# Shaping a nanobody against 7,8-dihydroneopterin aldolase

An arginine on one of the target's helices stands at the centre of this site, within reach of all three binding loops (CDRs) of the starting nanobody. The target is 7,8-dihydroneopterin aldolase, a folate-pathway enzyme, from an unclassified Bacillota bacterium. Every structure and outcome here is computed, so each verdict comes from a prediction rather than an assay.

Target sequence: MDKIAINNISVFGYHGVLPSEQELGQEFQVSLVLGVDLSGLENDRLESVLDYRLAVDAVREIIQGSRCFLLETLAQRIARRLLSFPELQEVTVKVGKPHPPLPGVRGGVFVEIFRRQGEGLPCPEQLT

Starting nanobody: EVQLVESGGGLVQAGGSLRLSCVASGIDIRYHALAWYRQPPGNERDWVATIHSSLTRYADSVKGRFTVSRDNAKNTLYLQMNSLEPEDTATYYCWDIDLNIWGQGTLVTVSS

Modelled complex:
């Protein structure tokens, strides 16, 4: 599987369970590994591949959008958004807080997930 | 609480047009990826259209006939359906892709 890596996207956001996180915000870092098929490229044209700038924009929108409590939730939202691009076969999302308000944690707290097309369930449980 | 509420469904003759609305509350749709799906009677949900930022995509079966759009001031997603066919008969659902939240649906029936 061919891959595009986008490392260390930095976005300010207000996700977290602590009131200080929700009121003051903090930096979030996101790294992506995008699984794509690049073997079909026949010309040097942007419309022939996923524009990875769209992936960066998606990360920004999600971090700046609706708040959540858990990094795991944030990672899932990013993965769901990215897999809505049909050109993507799989994605690894690493999202975290490089400077979390946790005593003694100096290297940050990060969550990394892996999702494939059809595993992430863009079509959830039936609604009734 | 985040809610998506669809409306605008109804009975329409083949060749006709209908506009569906999906009003969102608890989110700002400007920052979200949103989609329309439909569930024909007795079948699974099929993807119809997706919008995020300014990018739109459509299922082949609806290209050129359906248009997805949004009005950020009204926090509302729209699906304009033209040249309707009986095969378009389904319950239409609004979906927030990021949050994995669905509306309750609005029924569209296209008669011959």
């Amino acid at each position: 599987m061919d891959k595009i890596a986008i490392n260390n996207i930095s976005v300010f956001g207000y996700h977290g369970v602590l009131p200080s996180e929700q009121e003051l915000g903090q930096e979030f870092q996101v790294s992506l590994v995008l699984g794509v098929d690049l073997s079909g490229l026949e010309n040097d044209r942007l419309e022939s591949v996923l524009d990875y700038r769209l992936a960066v924009d998606a990360v920004r929108e999600i971090i700046q959008g609706s708040r959540c409590f858990l990094l795991e939730t944030l990672a899932q939202r990013i993965a769901r958004r990215l897999l809505s691009f049909p050109e993507l076969q799989e994605v690894t999302v690493k999202v975290g807080k490089p400077h979390p308000p946790l005593p003694g944690v100096r290297g940050g707290v990060f969550v990394e997930i892996f999702r494939r097309q059809g595993e992430g369930l863009p079509c959830p449980e039936q609604l009734t | 609480e985040v809610q998506l509420v669809e409306s605008g469904g109804g009975l329409v003759q083949a060749g006709g047009s209908l506009r569906l609305s999906c009003v969102a509350s608890g989110i700002d749709i400007r920052y979200h990826a949103l989609a329309w799906y439909r569930q024909p009677p007795g079948n699974e949900r099929d993807w119809v259209a997706t919008i995020h930022s300014s990018l739109t995509r459509y299922a082949d079966s609806v290209k050129g006939r359906f248009t997805v759009s949004r009005d950020n001031a009204k926090n509302t997603l729209y699906l304009q359906m033209n040249s309707l066919e009986p095969e378009d008969t389904a319950t239409y659902y609004c979906w927030d892709i990021d949050l994995n939240i669905w509306g309750q649906g609005t029924l569209v029936t296209v008669s011959s």

Numbering runs sequentially along each chain, not by an antibody scheme. The central arginine is target R81, flanked by helical E61, I62, R77, R80 and S84 and by loop residues G65, S66 and F85. All swaps are in the binder, and each variant is built on and compared with the current lead, initially the starting design.

## Variant 1

Does the Y31->F + L99->M + N100->L variant lose predicted affinity?

Result: No, predicted affinity is preserved. In CDR1, F31 keeps tyrosine's contact with target G65 and backbone hydrogen bond to R81, adding E61 and Q64. In CDR3, M99 adds target S66 to R77, while L100 still meets R80. The pose shifts, trading contacts elsewhere, and the lead stands.

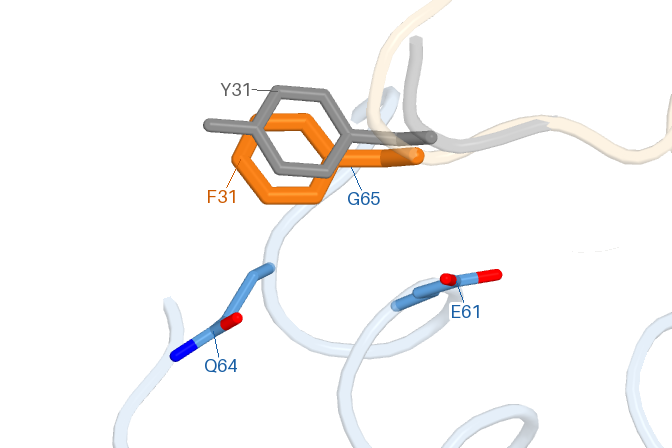
Y31->F beside target E61, Q64 and G65, with the old side chain gray, the new one orange and target residues blue. Dashes in these pictures mark polar contacts in a single prediction; the text counts only contacts that most of the models share.

## Variant 2

Is modelled binding impaired by G26->S + Y31->K + D98->F + N100->S?

Result: Yes, severely, and no reliable pose emerges. In the lead, CDR3's D98 touches target I62, hydrogen-bonds to R80 through backbone and forms a salt bridge with R81. Phenylalanine cannot pair with that charge, and K31 may add repulsion near R81, but neither effect is isolated.

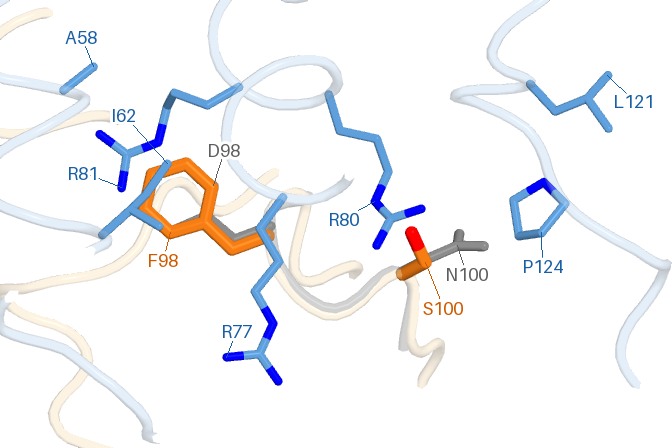
D98->F + N100->S laid onto the lead's pose, near target I62, R77, R80 and R81.

## Variant 3

What does S53->D do to predicted affinity?

Result: It lowers it. In CDR2, S53 hydrogen-bonds to target E61. Aspartate instead puts one negative charge beside another, a likely cause of the drop. Binder Y31 also loses target G65.

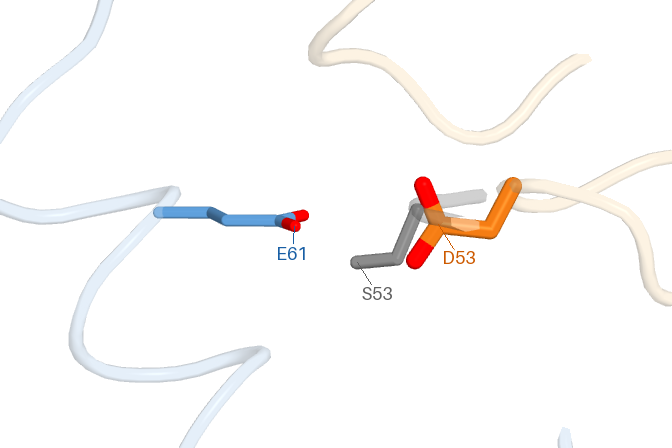
S53->D next to target E61.

## Variant 4

Is H52->E + D98->Y + N100->L expected to keep, gain or lose binding?

Result: It is likely to lose a great deal, with no dependable placement on the target. The CDR2 ring that lies against target R81 and F85 is gone, as is the D98 charge. Either loss could matter, and glutamate at 52 does not rescue the combination.

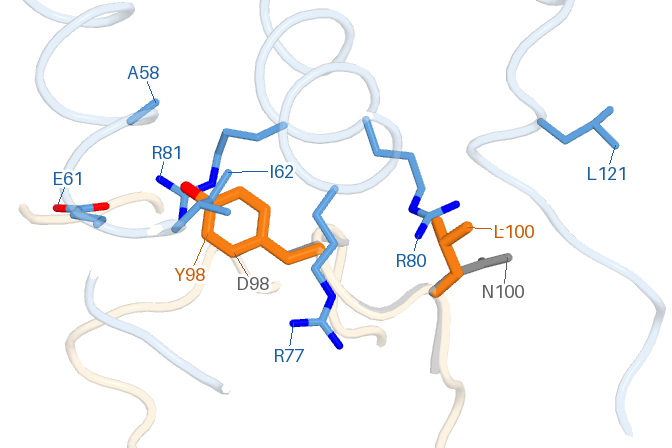
D98->Y + N100->L superimposed on the lead's pose, around target I62, R77, R80 and R81.

## Variant 5

Would Y31->I leave predicted binding unaffected?

Result: Yes, essentially, so the lead stays. Isoleucine keeps the target G65 contact and backbone bond to R81, and adds E61. The aromatic ring appears dispensable here.

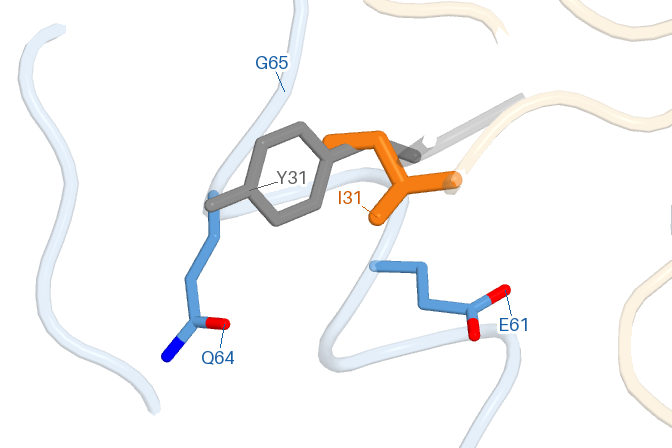
Y31->I with target E61, Q64 and G65.

## Variant 6

Does the H52->F + L55->T + R57->N variant lose predicted affinity?

Result: Yes, predicted affinity drops. F52 retains target R81 and F85, but the smaller, polar T55 leaves F85 and only grazes L54. N57 gives up arginine's P86 contact and salt bridge with target E87. The thinner CDR2 contact at 55 and 57 is a plausible cause.

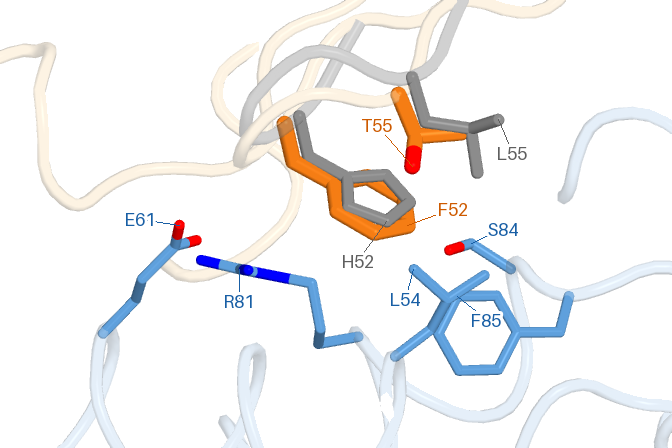
H52->F + L55->T near target L54, R81 and F85.

## Variant 7

Is modelled binding impaired by Y31->L?

Result: Not at all; modelled binding is enhanced, making this the current lead. Leucine keeps target G65 and the backbone bond to R81 while adding E61. Isoleucine made the same contacts without a gain, so contacts alone do not explain it; leucine's shape may simply fit better.

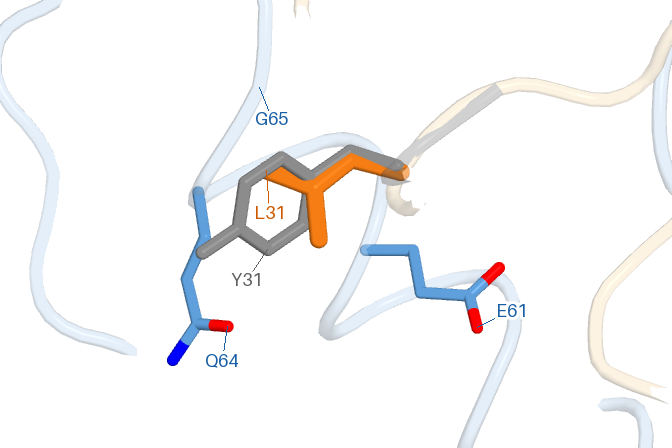
Y31->L against target E61, Q64 and G65.

## Variant 8

What does L55->I do to predicted affinity?

Result: Nothing meaningful, and the swap is not kept. In this lead, binder L55 rests against target L54, and isoleucine preserves that greasy contact.

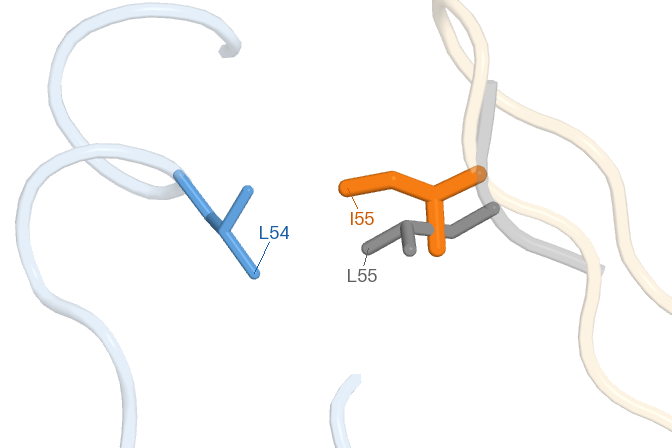
L55->I beside target L54.

## Variant 9

Is A33->E + I97->Q + D98->W expected to keep, gain or lose binding?

Result: A large loss is likely, and the pose is uncertain. In the lead, CDR1's small A33 sits against target R81, and CDR3's I97 against R80 and S84. Both become polar, while bulky tryptophan replaces the salt-bridging D98. Crowding and lost charge pairing may both contribute.

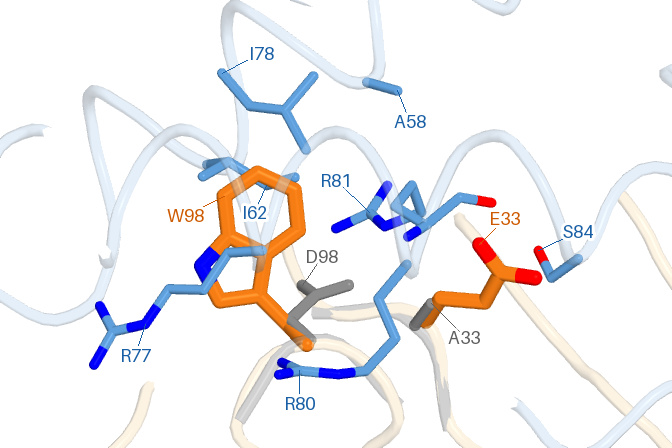
D98->W + A33->E placed on the lead's pose, near target I62, R80, R81 and S84.

## Variant 10

Would A33->L + S53->D + D98->G + N100->S leave predicted binding unaffected?

Result: No, predicted binding falls sharply, leaving no trustworthy pose. Glycine removes the acid paired with target R81, leucine adds bulk beside that arginine, and S53->D is already unfavourable alone. The blame cannot be divided.

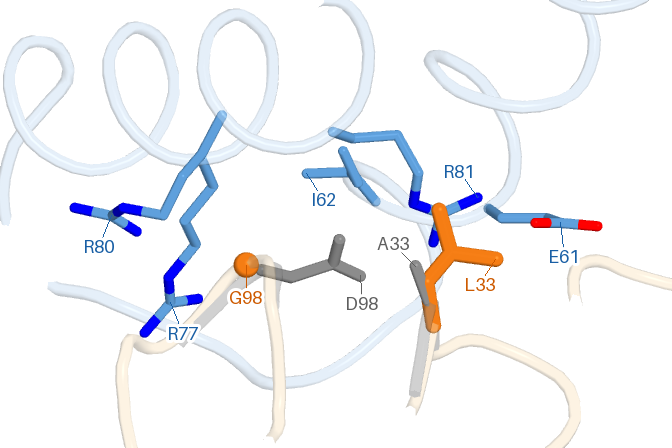
D98->G + A33->L overlaid on the lead's pose, with target E61, I62, R80 and R81.

## Variant 11

Does the N100->S variant lose predicted affinity?

Result: No, predicted affinity is preserved, and the lead is unchanged. Serine touches target R80 as asparagine does. This swap alone therefore seems unlikely to explain variants 2 and 10.

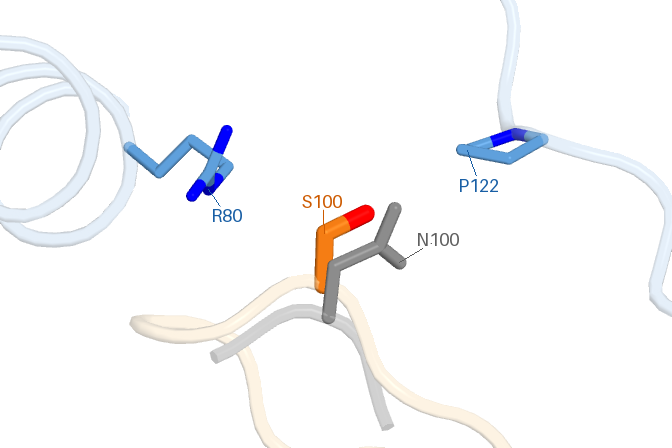
N100->S near target R80 and P122.

## Variant 12

Is modelled binding impaired by L31->M + I97->V + L99->H?

Result: Yes, heavily. M31 trades target G65 for Q64, and the shorter V97 keeps R80 but loses S84. H99 gains a hydrogen bond to target R77, though histidine is less hydrophobic than leucine. Poorer packing may contribute, but these modest changes do not fully explain so large a fall.

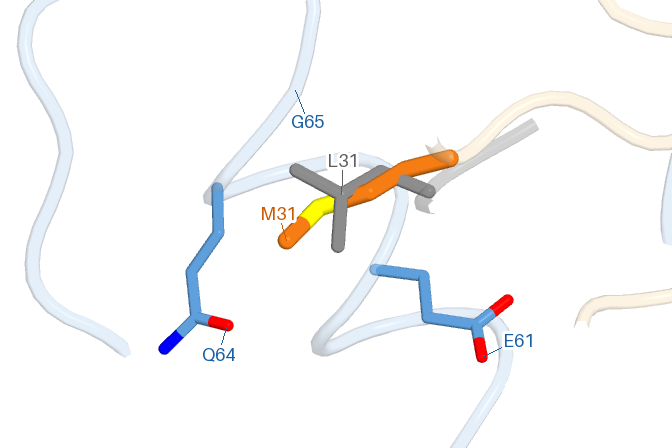
L31->M with target E61, Q64 and G65.

## Variant 13

What does I29->L + R57->Y + L99->F do to predicted affinity?

Result: It reduces it. Binder position 29 has no lasting target contact either way, and Y57 keeps P86. F99 reaches target S66 as well as R77, while binder H32 loses its hydrogen bond to S66 and L31 loses G65. Despite new contacts elsewhere, the ring may be unsettling CDR1.

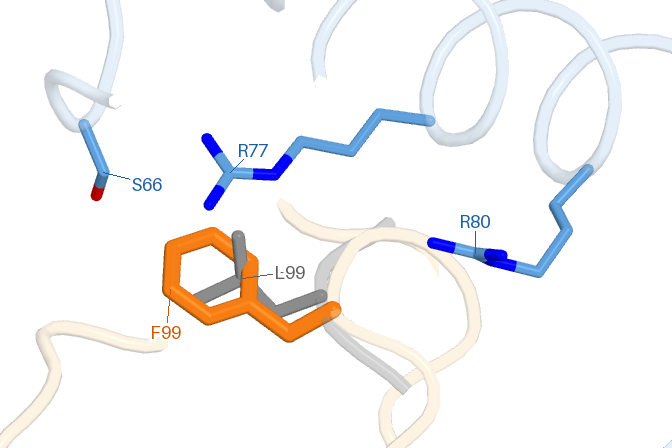
L99->F among target S66, R77 and R80.

## Variant 14

Is G26->A + H52->Y + D98->W expected to keep, gain or lose binding?

Result: It is likely to lose much of it, and no convincing pose is found. In the lead, G26 merely brushes target S66, and H52 touches F85. Replacing D98 again removes the acid facing target R81, the prime suspect, though the swaps are not separated.

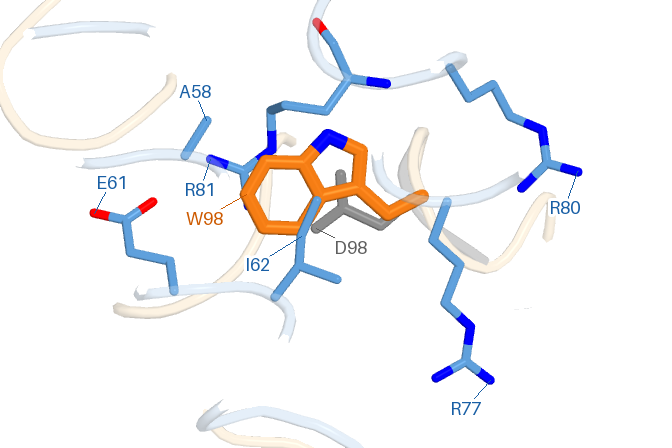
D98->W set onto the lead's pose, near target I62, R77, R80 and R81.

## Variant 15

Would R30->K + H52->F + S53->P leave predicted binding unaffected?

Result: No, predicted binding rises, and all three swaps enter the lead. F52 meets target R81 as well as F85, and P53 replaces the hydrogen bond to E61 with simple contact. K30 loses arginine's faint touch on E61, while binder I97 gains a backbone bond to target R80. Better ring packing and a stiffer CDR2 are plausible reasons, but H52->F also appears in the unfavourable variant 6, and no swap earns sole credit.

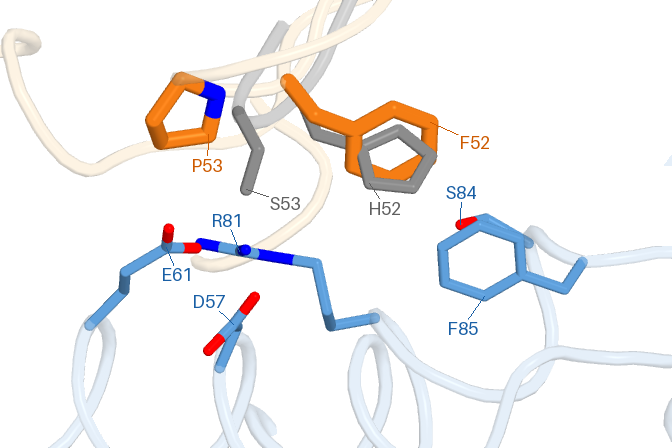
H52->F + S53->P facing target E61, R81 and F85.

## Variant 16

Does the R57->L variant lose predicted affinity?

Result: No, predicted affinity holds, and the lead stays. Binder R57 now only skims target L54 and F85, and leucine is equally marginal near S84, F85 and P86. The charge seems unnecessary in this pose.

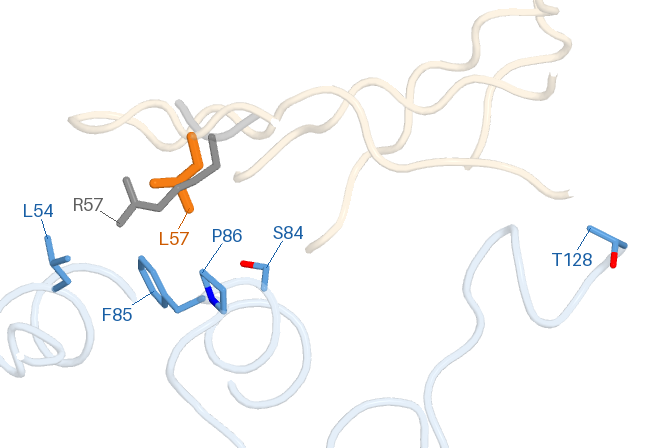
R57->L near target L54, S84, F85 and P86.

## Variant 17

Is modelled binding impaired by F52->Y + R57->L + W95->V + N100->S?

Result: Not at all; modelled binding improves, and all four swaps are kept. Y52 retains target R81 and F85 and adds hydrogen bonds to S84, including its backbone. In CDR3, V95 gives up tryptophan's R80 contact and just grazes L121. L57 remains marginal, and S100 still meets R80. Those last two swaps were each neutral alone, pointing to the tyrosine hydroxyl, though W95->V may share the credit.

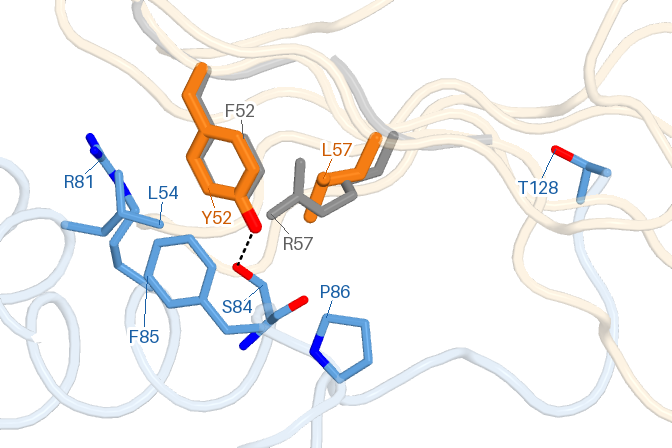
F52->Y + R57->L with target R81, S84, F85 and P86.

## The best design

Variant 17 is the best overall, with a confidently modelled interface and far better predicted binding than the start. It carries R30->K + Y31->L + H52->Y + S53->P + R57->L + W95->V + N100->S.

Final sequence: EVQLVESGGGLVQAGGSLRLSCVASGIDIKLHALAWYRQPPGNERDWVATIYPSLTLYADSVKGRFTVSRDNAKNTLYLQMNSLEPEDTATYYCVDIDLSIWGQGTLVTVSS

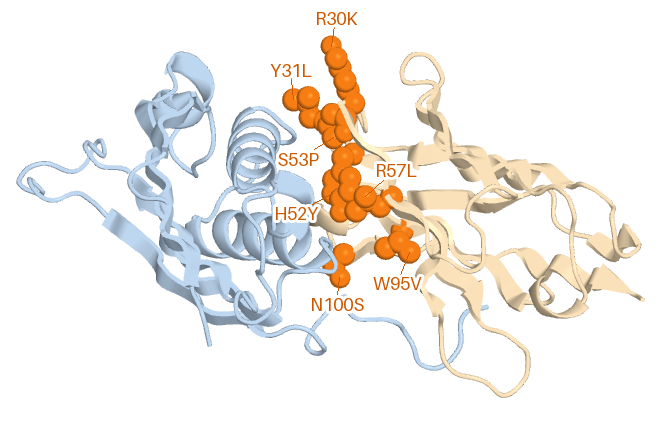
The final complex, with the target pale blue, the binder pale orange and the changed side chains as orange spheres.

## What this target wants

The predictions favor a binder that surrounds target R81 with an acid at 98, a small alanine at 33, a backbone hydrogen bond from 31 and a ring at 52. Every variant lacking D98 fares far worse, although each carries other swaps too.

They favor leucine at 31, against target E61, Q64 and G65, and tyrosine at 52, which lies against F85 and hydrogen-bonds to S84. Proline at 53 suits E61 in the combination tried. The best design also keeps H32 bonded to target S66, aliphatic L55, I97 and L99 against target L54, R80 and R77 respectively, and framework W102 against target L121 to C123. Positions 57 and 100 appear more forgiving.

The predictions argue against an acid at 53 beside target E61 and against replacing D98. More tentatively, they disfavor a small polar residue at 55, a shorter or polar one at 97, and a ring at 99.